# Side-chain swaps in a minibinder against YedF

The site on YedF, a sulfurtransferase-like selenium metabolism protein from Syntrophothermus, posed a mixed chemical problem: its methionines lay among charged side chains and loops with exposed backbone. A binder had to cover nonpolar surface while accommodating polar groups that would otherwise face water. All structures were modelled, and every effect on binding described here came from calculation rather than measurement.

Target sequence: MERIVDARDLSGVLTPSLSPVEQAVLLVTGRTLGRGEEDLGKKLMRSFLFNLSQREGVVKTIVLINSGVLLAIEGSDVVEYLMTLERSGVEVLSCNACLDYYRVREKLMVGTVTNMYNVIDLLANAYKVITV

Starting binder, 93 residues: GAAEEEAERKLEMYLYMAEKYIARYGKSGEYSREDRERVRRIYRSELAKLSRAEKRELLRLVEEALRSGSIENPFKRRMVEDLRDVLRERLAQ

Folding the sequences together gives this model.
């Protein structure tokens, strides 16, 4: 957009529609959505990530910790959705200590590795954090 | 139709998965025998999530792409050939 020359154009350049600042950081704390029956929680997480992958601009970063790192490894039933998000520009990050705990570091299929110090920085600087 | 569009999305996604896996864990920059075995394992895992009808539609697309000669990149062609082989294996069961 180069319709420069008036205040609305300058204001338009500064509008949130051109800035990812309003996009959330999604903190995923486990492989199931919610507490309760594990089978249901897995189905809910799959549904959540599928639907999230169909929408642009909702999240800018997904951080996987605890058993949530298992969503990003070979064989996970949601790797496809996470890769769809990654291809659309979403950064997917997995906690290194968590990957090591599960001994799946070499099976990481989507995203990159992070640590808790970077996670704290991301959360502290986020405009919005959605925790699931 | 919708089935064909879904098969196209799956093909693109599975090739993306294979390419990303080799970029992360591949040893020589070639699509080696070891790389092929790992990619075939990934394909088997992903194809297990599809119905037989979905696998049949995907196989038709894959075979057409290979027959047409439209896949110019040799690495991608070999990855598509591996997908074809695993699809045939799964549909034969």

In the starting model, binder helix 1 lay against the target helix bearing Glu80, Met83 and Arg87 and reached the loop around Met109. Binder helix 2 met the target loop around Glu74. Each round applied swaps to the reference, meaning the best design up to that point. Swaps always name binder residues.

## Round 1: Lys10Glu and Met13Leu

With Lys10Glu and Met13Leu, predicted affinity fell sharply. In helix 1, Lys10 had formed a salt bridge with target Glu80, while Met13 had rested against target Glu80 and Met83. The variant could not be placed reliably. Repulsion between glutamates was a plausible cause, but the leucine's effect was not separated from it.

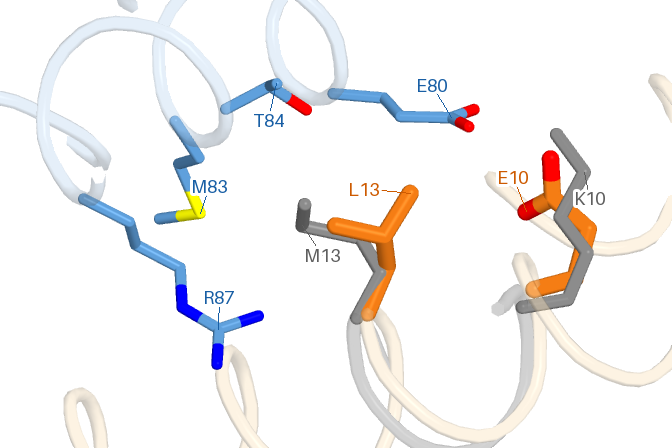
Met13Leu and Lys10Glu overlaid on the earlier pose near target Glu80 and Met83, with old side chains gray, new ones orange and target residues blue. Only one of the repeated predictions is pictured each time, with dashes for its possible hydrogen bonds; the text counts only contacts that most of the models share.

## Round 2: Tyr16Arg

Tyr16Arg alone caused a large fall in predicted affinity. This helix 1 tyrosine had lain against target Met83 and Arg87 and hydrogen-bonded to Glu86; with arginine, no dependable binding mode emerged. Arginine probably replaced the ring's packing poorly and brought positive charge too near target Arg87.

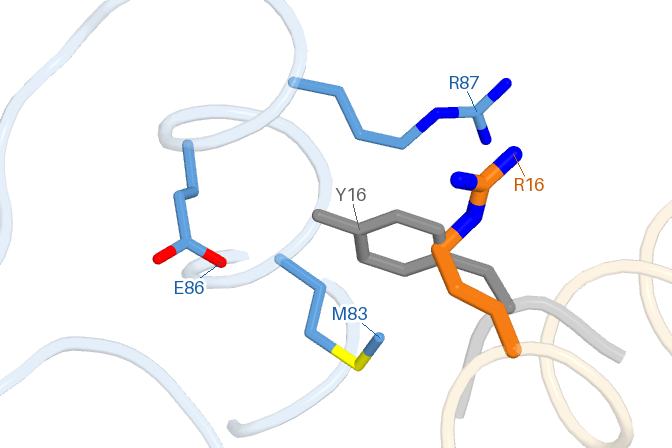
Tyr16Arg beside target Met83, Glu86 and Arg87.

## Round 3: Lys20Ser, Ser45His and Asp85Glu

Predicted affinity rose with Lys20Ser, Ser45His and Asp85Glu, and all three entered the reference. In helix 2, Ser45 had only grazed target Gly75, whereas His45 packed against it and hydrogen-bonded to its backbone. Binder position 20 remained marginal, and position 85, in helix 4, made no lasting contact.

Elsewhere, binder Arg24 gained packing with target Val110, binder Glu12 lost packing with target Arg87, and binder Lys49 moved its hydrogen bond from the backbone of target Ser76 to that of Asp77. Histidine's longer reach may have suited the accessible backbone of a glycine, although no swap was tested alone.

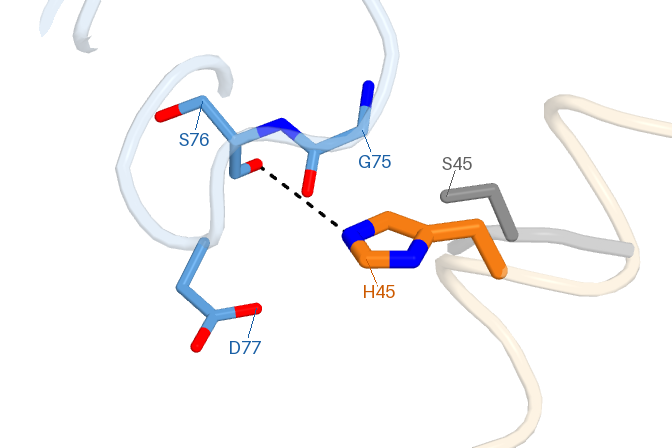
Ser45His beside target Gly75, Ser76 and Asp77.

## Round 4: Arg24Lys

Arg24Lys left predicted affinity essentially unchanged and was not kept. In helix 1, Arg24 had hydrogen-bonded to the backbone of target Met109 and Gly111 and packed against Met109 and Val110. Lysine retained the Gly111 bond and leaned on target Leu108 and Met109, while binder Lys49 lost its bond to target Asp77. Another long, positive hydrogen-bond donor apparently served about equally well.

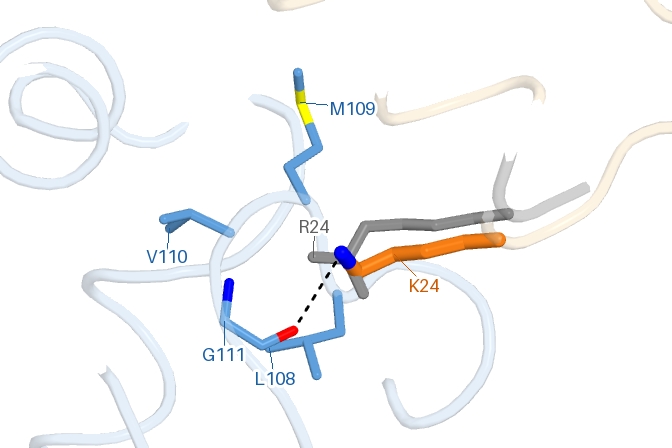
Arg24Lys along target Leu108 through Gly111.

## Round 5: Arg41Met

Predicted affinity fell steeply with Arg41Met. Arg41, in helix 2, had formed a salt bridge with target Glu74, and the variant's placement was uncertain. Methionine is long and flexible but neutral, suggesting that the charged end of arginine mattered.

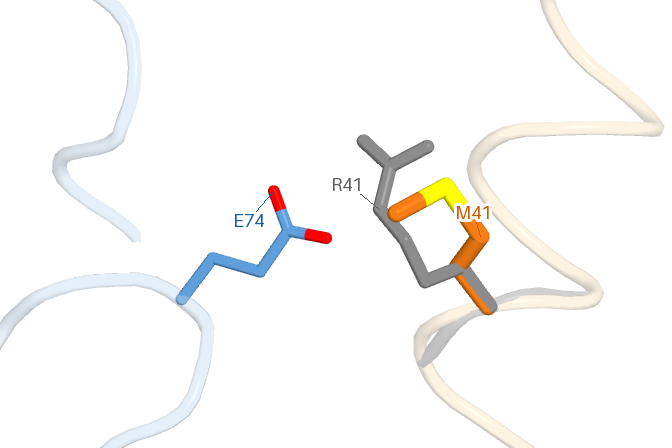
Arg41Met overlaid on the earlier pose near target Glu74.

## Round 6: Tyr16Gln, Arg24Tyr and His45Asn

Together, Tyr16Gln, Arg24Tyr and His45Asn sent predicted affinity far below that of the reference. The original side chains had engaged three target regions, around Met83, Gly111 and Gly75 respectively. All the replacements could form hydrogen bonds, but perhaps with unsuitable reach or shape. No trustworthy complex emerged, and the loss could not be apportioned.

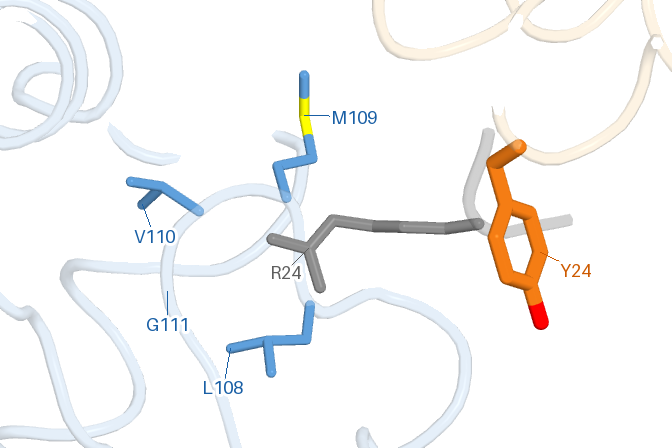
Arg24Tyr overlaid on the earlier pose near target Leu108 through Gly111.

## Round 7: Arg24Asn

A large fall in predicted affinity followed Arg24Asn. Arginine had bonded to the backbone of target Met109 and Gly111, whereas the asparagine variant found no convincing fit. Given that lysine had been tolerated, asparagine probably lacked the necessary length, positive charge or both.

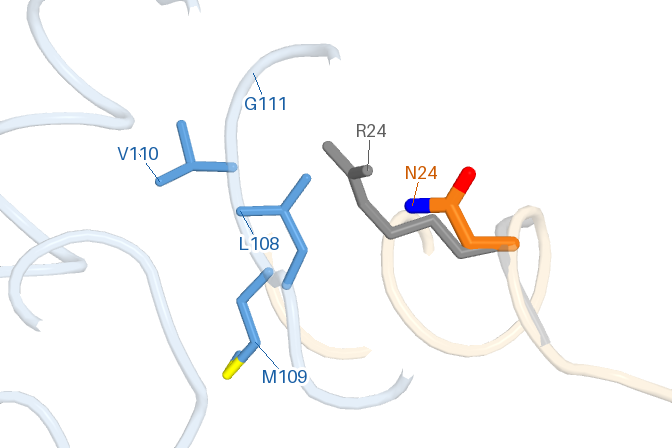
Arg24Asn overlaid on the earlier pose near target Met109, Val110 and Gly111.

## Round 8: Arg9Asn, Glu12Lys and Lys49Glu

Arg9Asn, Glu12Lys and Lys49Glu made predicted affinity fall greatly. In the reference, Arg9 had no persistent partner, Glu12 brushed target Arg87, and Lys49 bonded to the backbone of target Asp77. The new contacts were unresolved. Glu49 may have been repelled by that acidic region, and Lys12 by target Arg87, but neither effect was isolated.

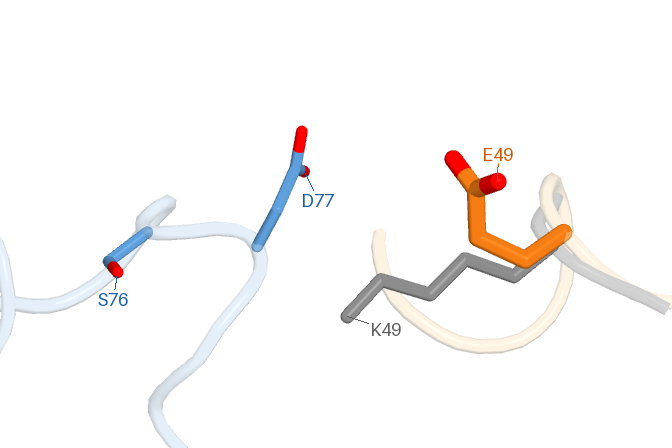
Lys49Glu overlaid on the earlier pose near target Ser76 and Asp77.

## Round 9: Arg38Gln

Predicted affinity fell with Arg38Gln. Arg38, in helix 2, had packed against target Glu74 and formed a salt bridge with it; glutamine scarcely reached that residue. Binder Lys49 also lost its bond to target Asp77. A shorter, neutral amide seemed a weaker partner for the carboxylate.

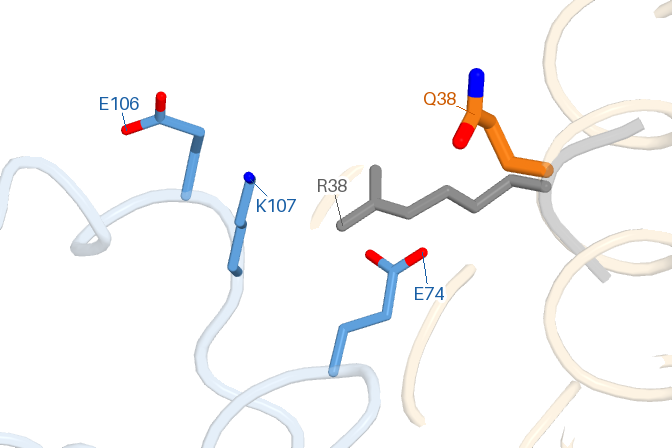
Arg38Gln beside target Glu74, Glu106 and Lys107.

## Round 10: Tyr16Val and Tyr25Arg

The pair Tyr16Val and Tyr25Arg produced a steep fall in predicted affinity. Tyr16 had covered target Met83 and Arg87. Tyr25, farther along helix 1, had packed against target Glu106 and bonded to the backbone of Arg105, Glu106 and Leu108. The variant had no well-defined orientation. Losing the ring at position 16 was consistent with round 2, though Tyr25Arg may also have contributed.

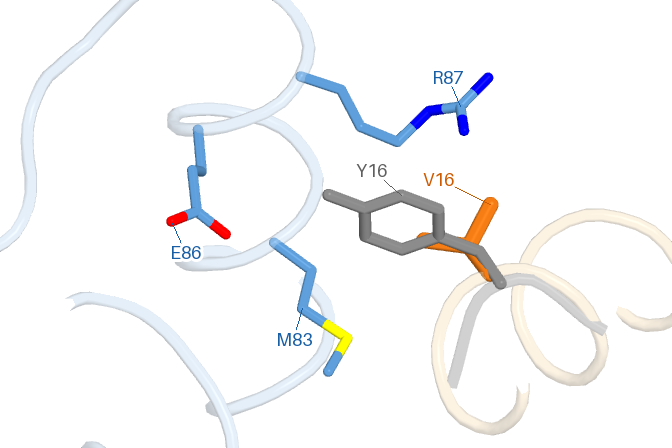
Tyr16Val beside target Met83, Glu86 and Arg87.

## Round 11: Glu12Arg and Arg38Gln

When Glu12Arg accompanied Arg38Gln, predicted affinity fell sharply. Glu12 had lightly touched target Arg87, and Arg38 had paired with target Glu74; the variant could not be positioned with confidence. Because Arg38Gln alone had cost less, Glu12Arg appeared to add harm, possibly by setting one arginine against another.

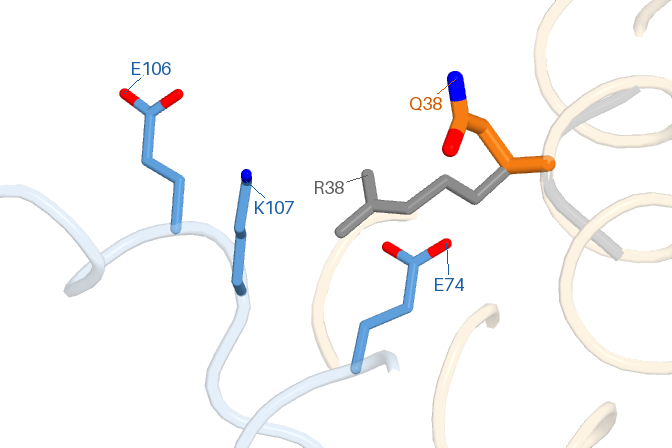
Arg38Gln overlaid on the earlier pose near target Glu74, Glu106 and Lys107.

## Round 12: Met13Ile

Met13Ile raised predicted affinity and was carried forward. Like methionine, isoleucine packed against target Glu80 and Met83. Binder Met17 gained contact with target Val79, and binder Lys49 gained a salt bridge with target Glu80. The compact, branched side chain may have let its neighbours settle more favorably, since its own partners were unchanged.

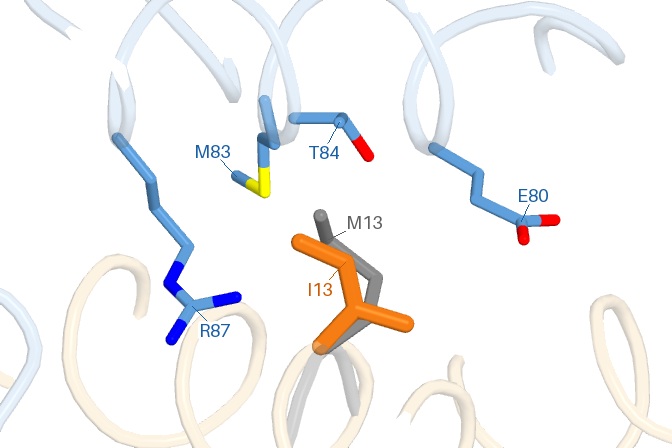
Met13Ile near target Glu80, Met83, Thr84 and Arg87, with the old binder overlaid on the new pose.

## Round 13: Glu8Asp, Met17Ser and Glu46Gln

Predicted affinity fell a long way with Glu8Asp, Met17Ser and Glu46Gln. Met17, in helix 1, had nestled against target Val79, Glu80 and Met83. Glu8 had no stable contact, and Glu46 had sat near the like-charged target Glu80. No reliable arrangement was found. Lost nonpolar packing plausibly outweighed any relief of repulsion, although the swaps were not separated.

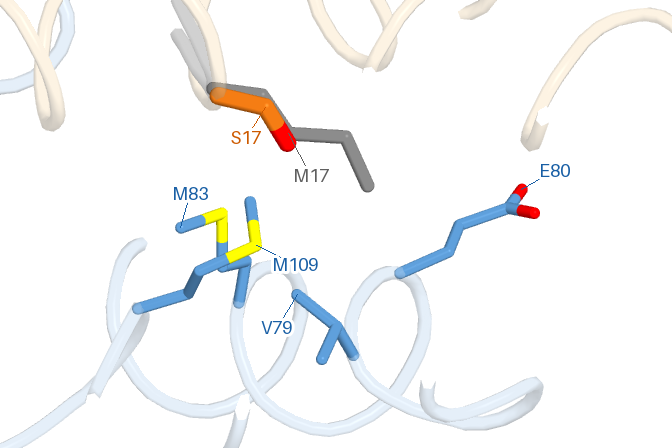
Met17Ser overlaid on the earlier pose near target Val79, Glu80, Met83 and Met109.

## Round 14: Arg24Ser and Val80Glu

Arg24Ser with Val80Glu lowered predicted affinity greatly. Arg24 had lain along target Leu108 and Met109 and bonded to the Gly111 backbone, while binder Val80, in helix 4, had no regular target contact. The resulting complex was ill-defined. Serine was probably too short, as asparagine may have been, but an effect of Val80Glu on the binder's fold remained possible.

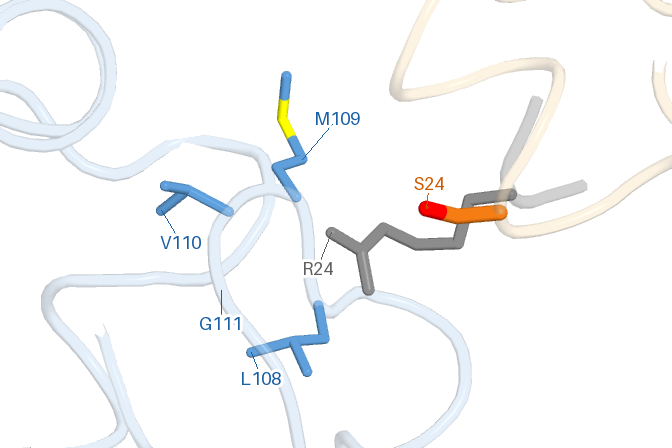
Arg24Ser overlaid on the earlier pose near target Leu108 through Gly111.

## Round 15: Leu11Phe and Arg38Glu

After Leu11Phe and Arg38Glu, predicted affinity fell heavily. Leu11 had skimmed target Ile4, and Arg38 had formed a salt bridge with target Glu74; neither replacement held a contact. A salt bridge present in the reference between binder Arg9 and target Glu80 also disappeared. Charge reversal opposite Glu74 was the likelier cause, in line with round 9, though phenylalanine was not tested alone.

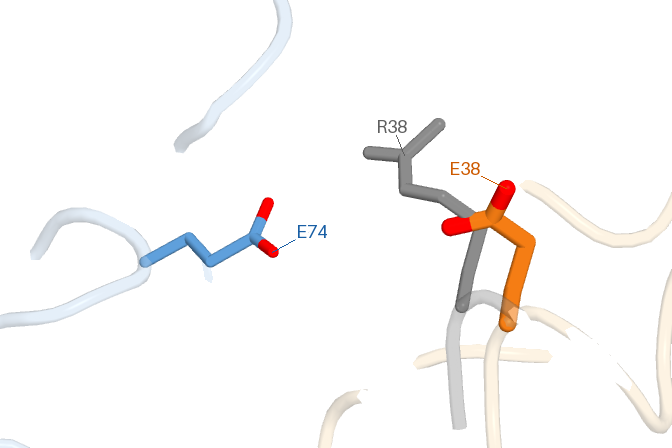
Arg38Glu with target Glu74.

## Round 16: Gly1Ser and Ile22Ala

With Gly1Ser and Ile22Ala, predicted affinity rose, and both were kept. Neither the binder's N-terminus nor position 22 in helix 1 contacted the target steadily, before or after. Binder Met17 gained packing with target Met109 while leaving Val79 and Glu80. Binder Ser20 and Arg38 gained hydrogen bonds to the backbone of target Met109 and Glu106, respectively. The contacts did not reveal how the swaps produced these shifts.

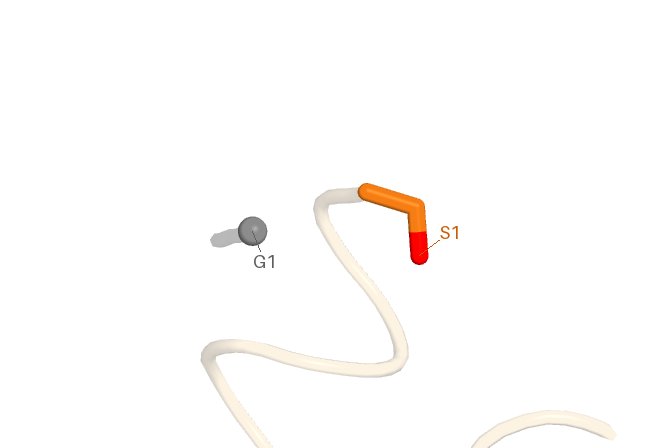
Gly1Ser with the old binder overlaid on the new pose and no target residue near enough to draw.

## The resulting design and the site's preferences

The best design carried Gly1Ser, Met13Ile, Lys20Ser, Ile22Ala, Ser45His and Asp85Glu. Its predicted affinity was far above that of the start, and its interface was modelled with confidence.

Final binder: SAAEEEAERKLEIYLYMAESYAARYGKSGEYSREDRERVRRIYRHELAKLSRAEKRELLRLVEEALRSGSIENPFKRRMVEDLREVLRERLAQ

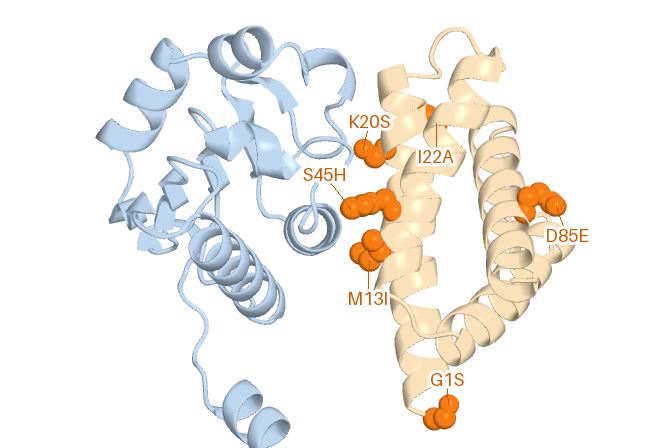
The final complex, with the target pale blue, the binder pale orange and side chains differing from the start as orange spheres.

The predictions favored a nonpolar centre on binder helix 1: branched Ile13 against target Glu80 and Thr84, aromatic Tyr16 over target Met83 and Arg87, and Met17 between target Met83 and Met109. Along the target loop from Leu108 to Gly111, they favored a long, positive donor at binder position 24, either arginine or lysine. Binder Ser20, Tyr25 and His45 supplied further hydrogen bonds to target backbone, although these positions, like 17, were changed only in combination.

Around that centre, the models favored complementary charge: binder Arg38 and Arg41 facing target Glu74, binder Arg9, Lys10 and Lys49 facing target Glu80, and binder Glu12 facing target Arg87. Single swaps argued against neutralizing binder position 38 or 41, replacing the ring at 16 with arginine, or putting a short neutral residue at 24. Combined swaps argued, less directly, against a small polar residue at 17 and reversed charges at 10, 12, 38 or 49.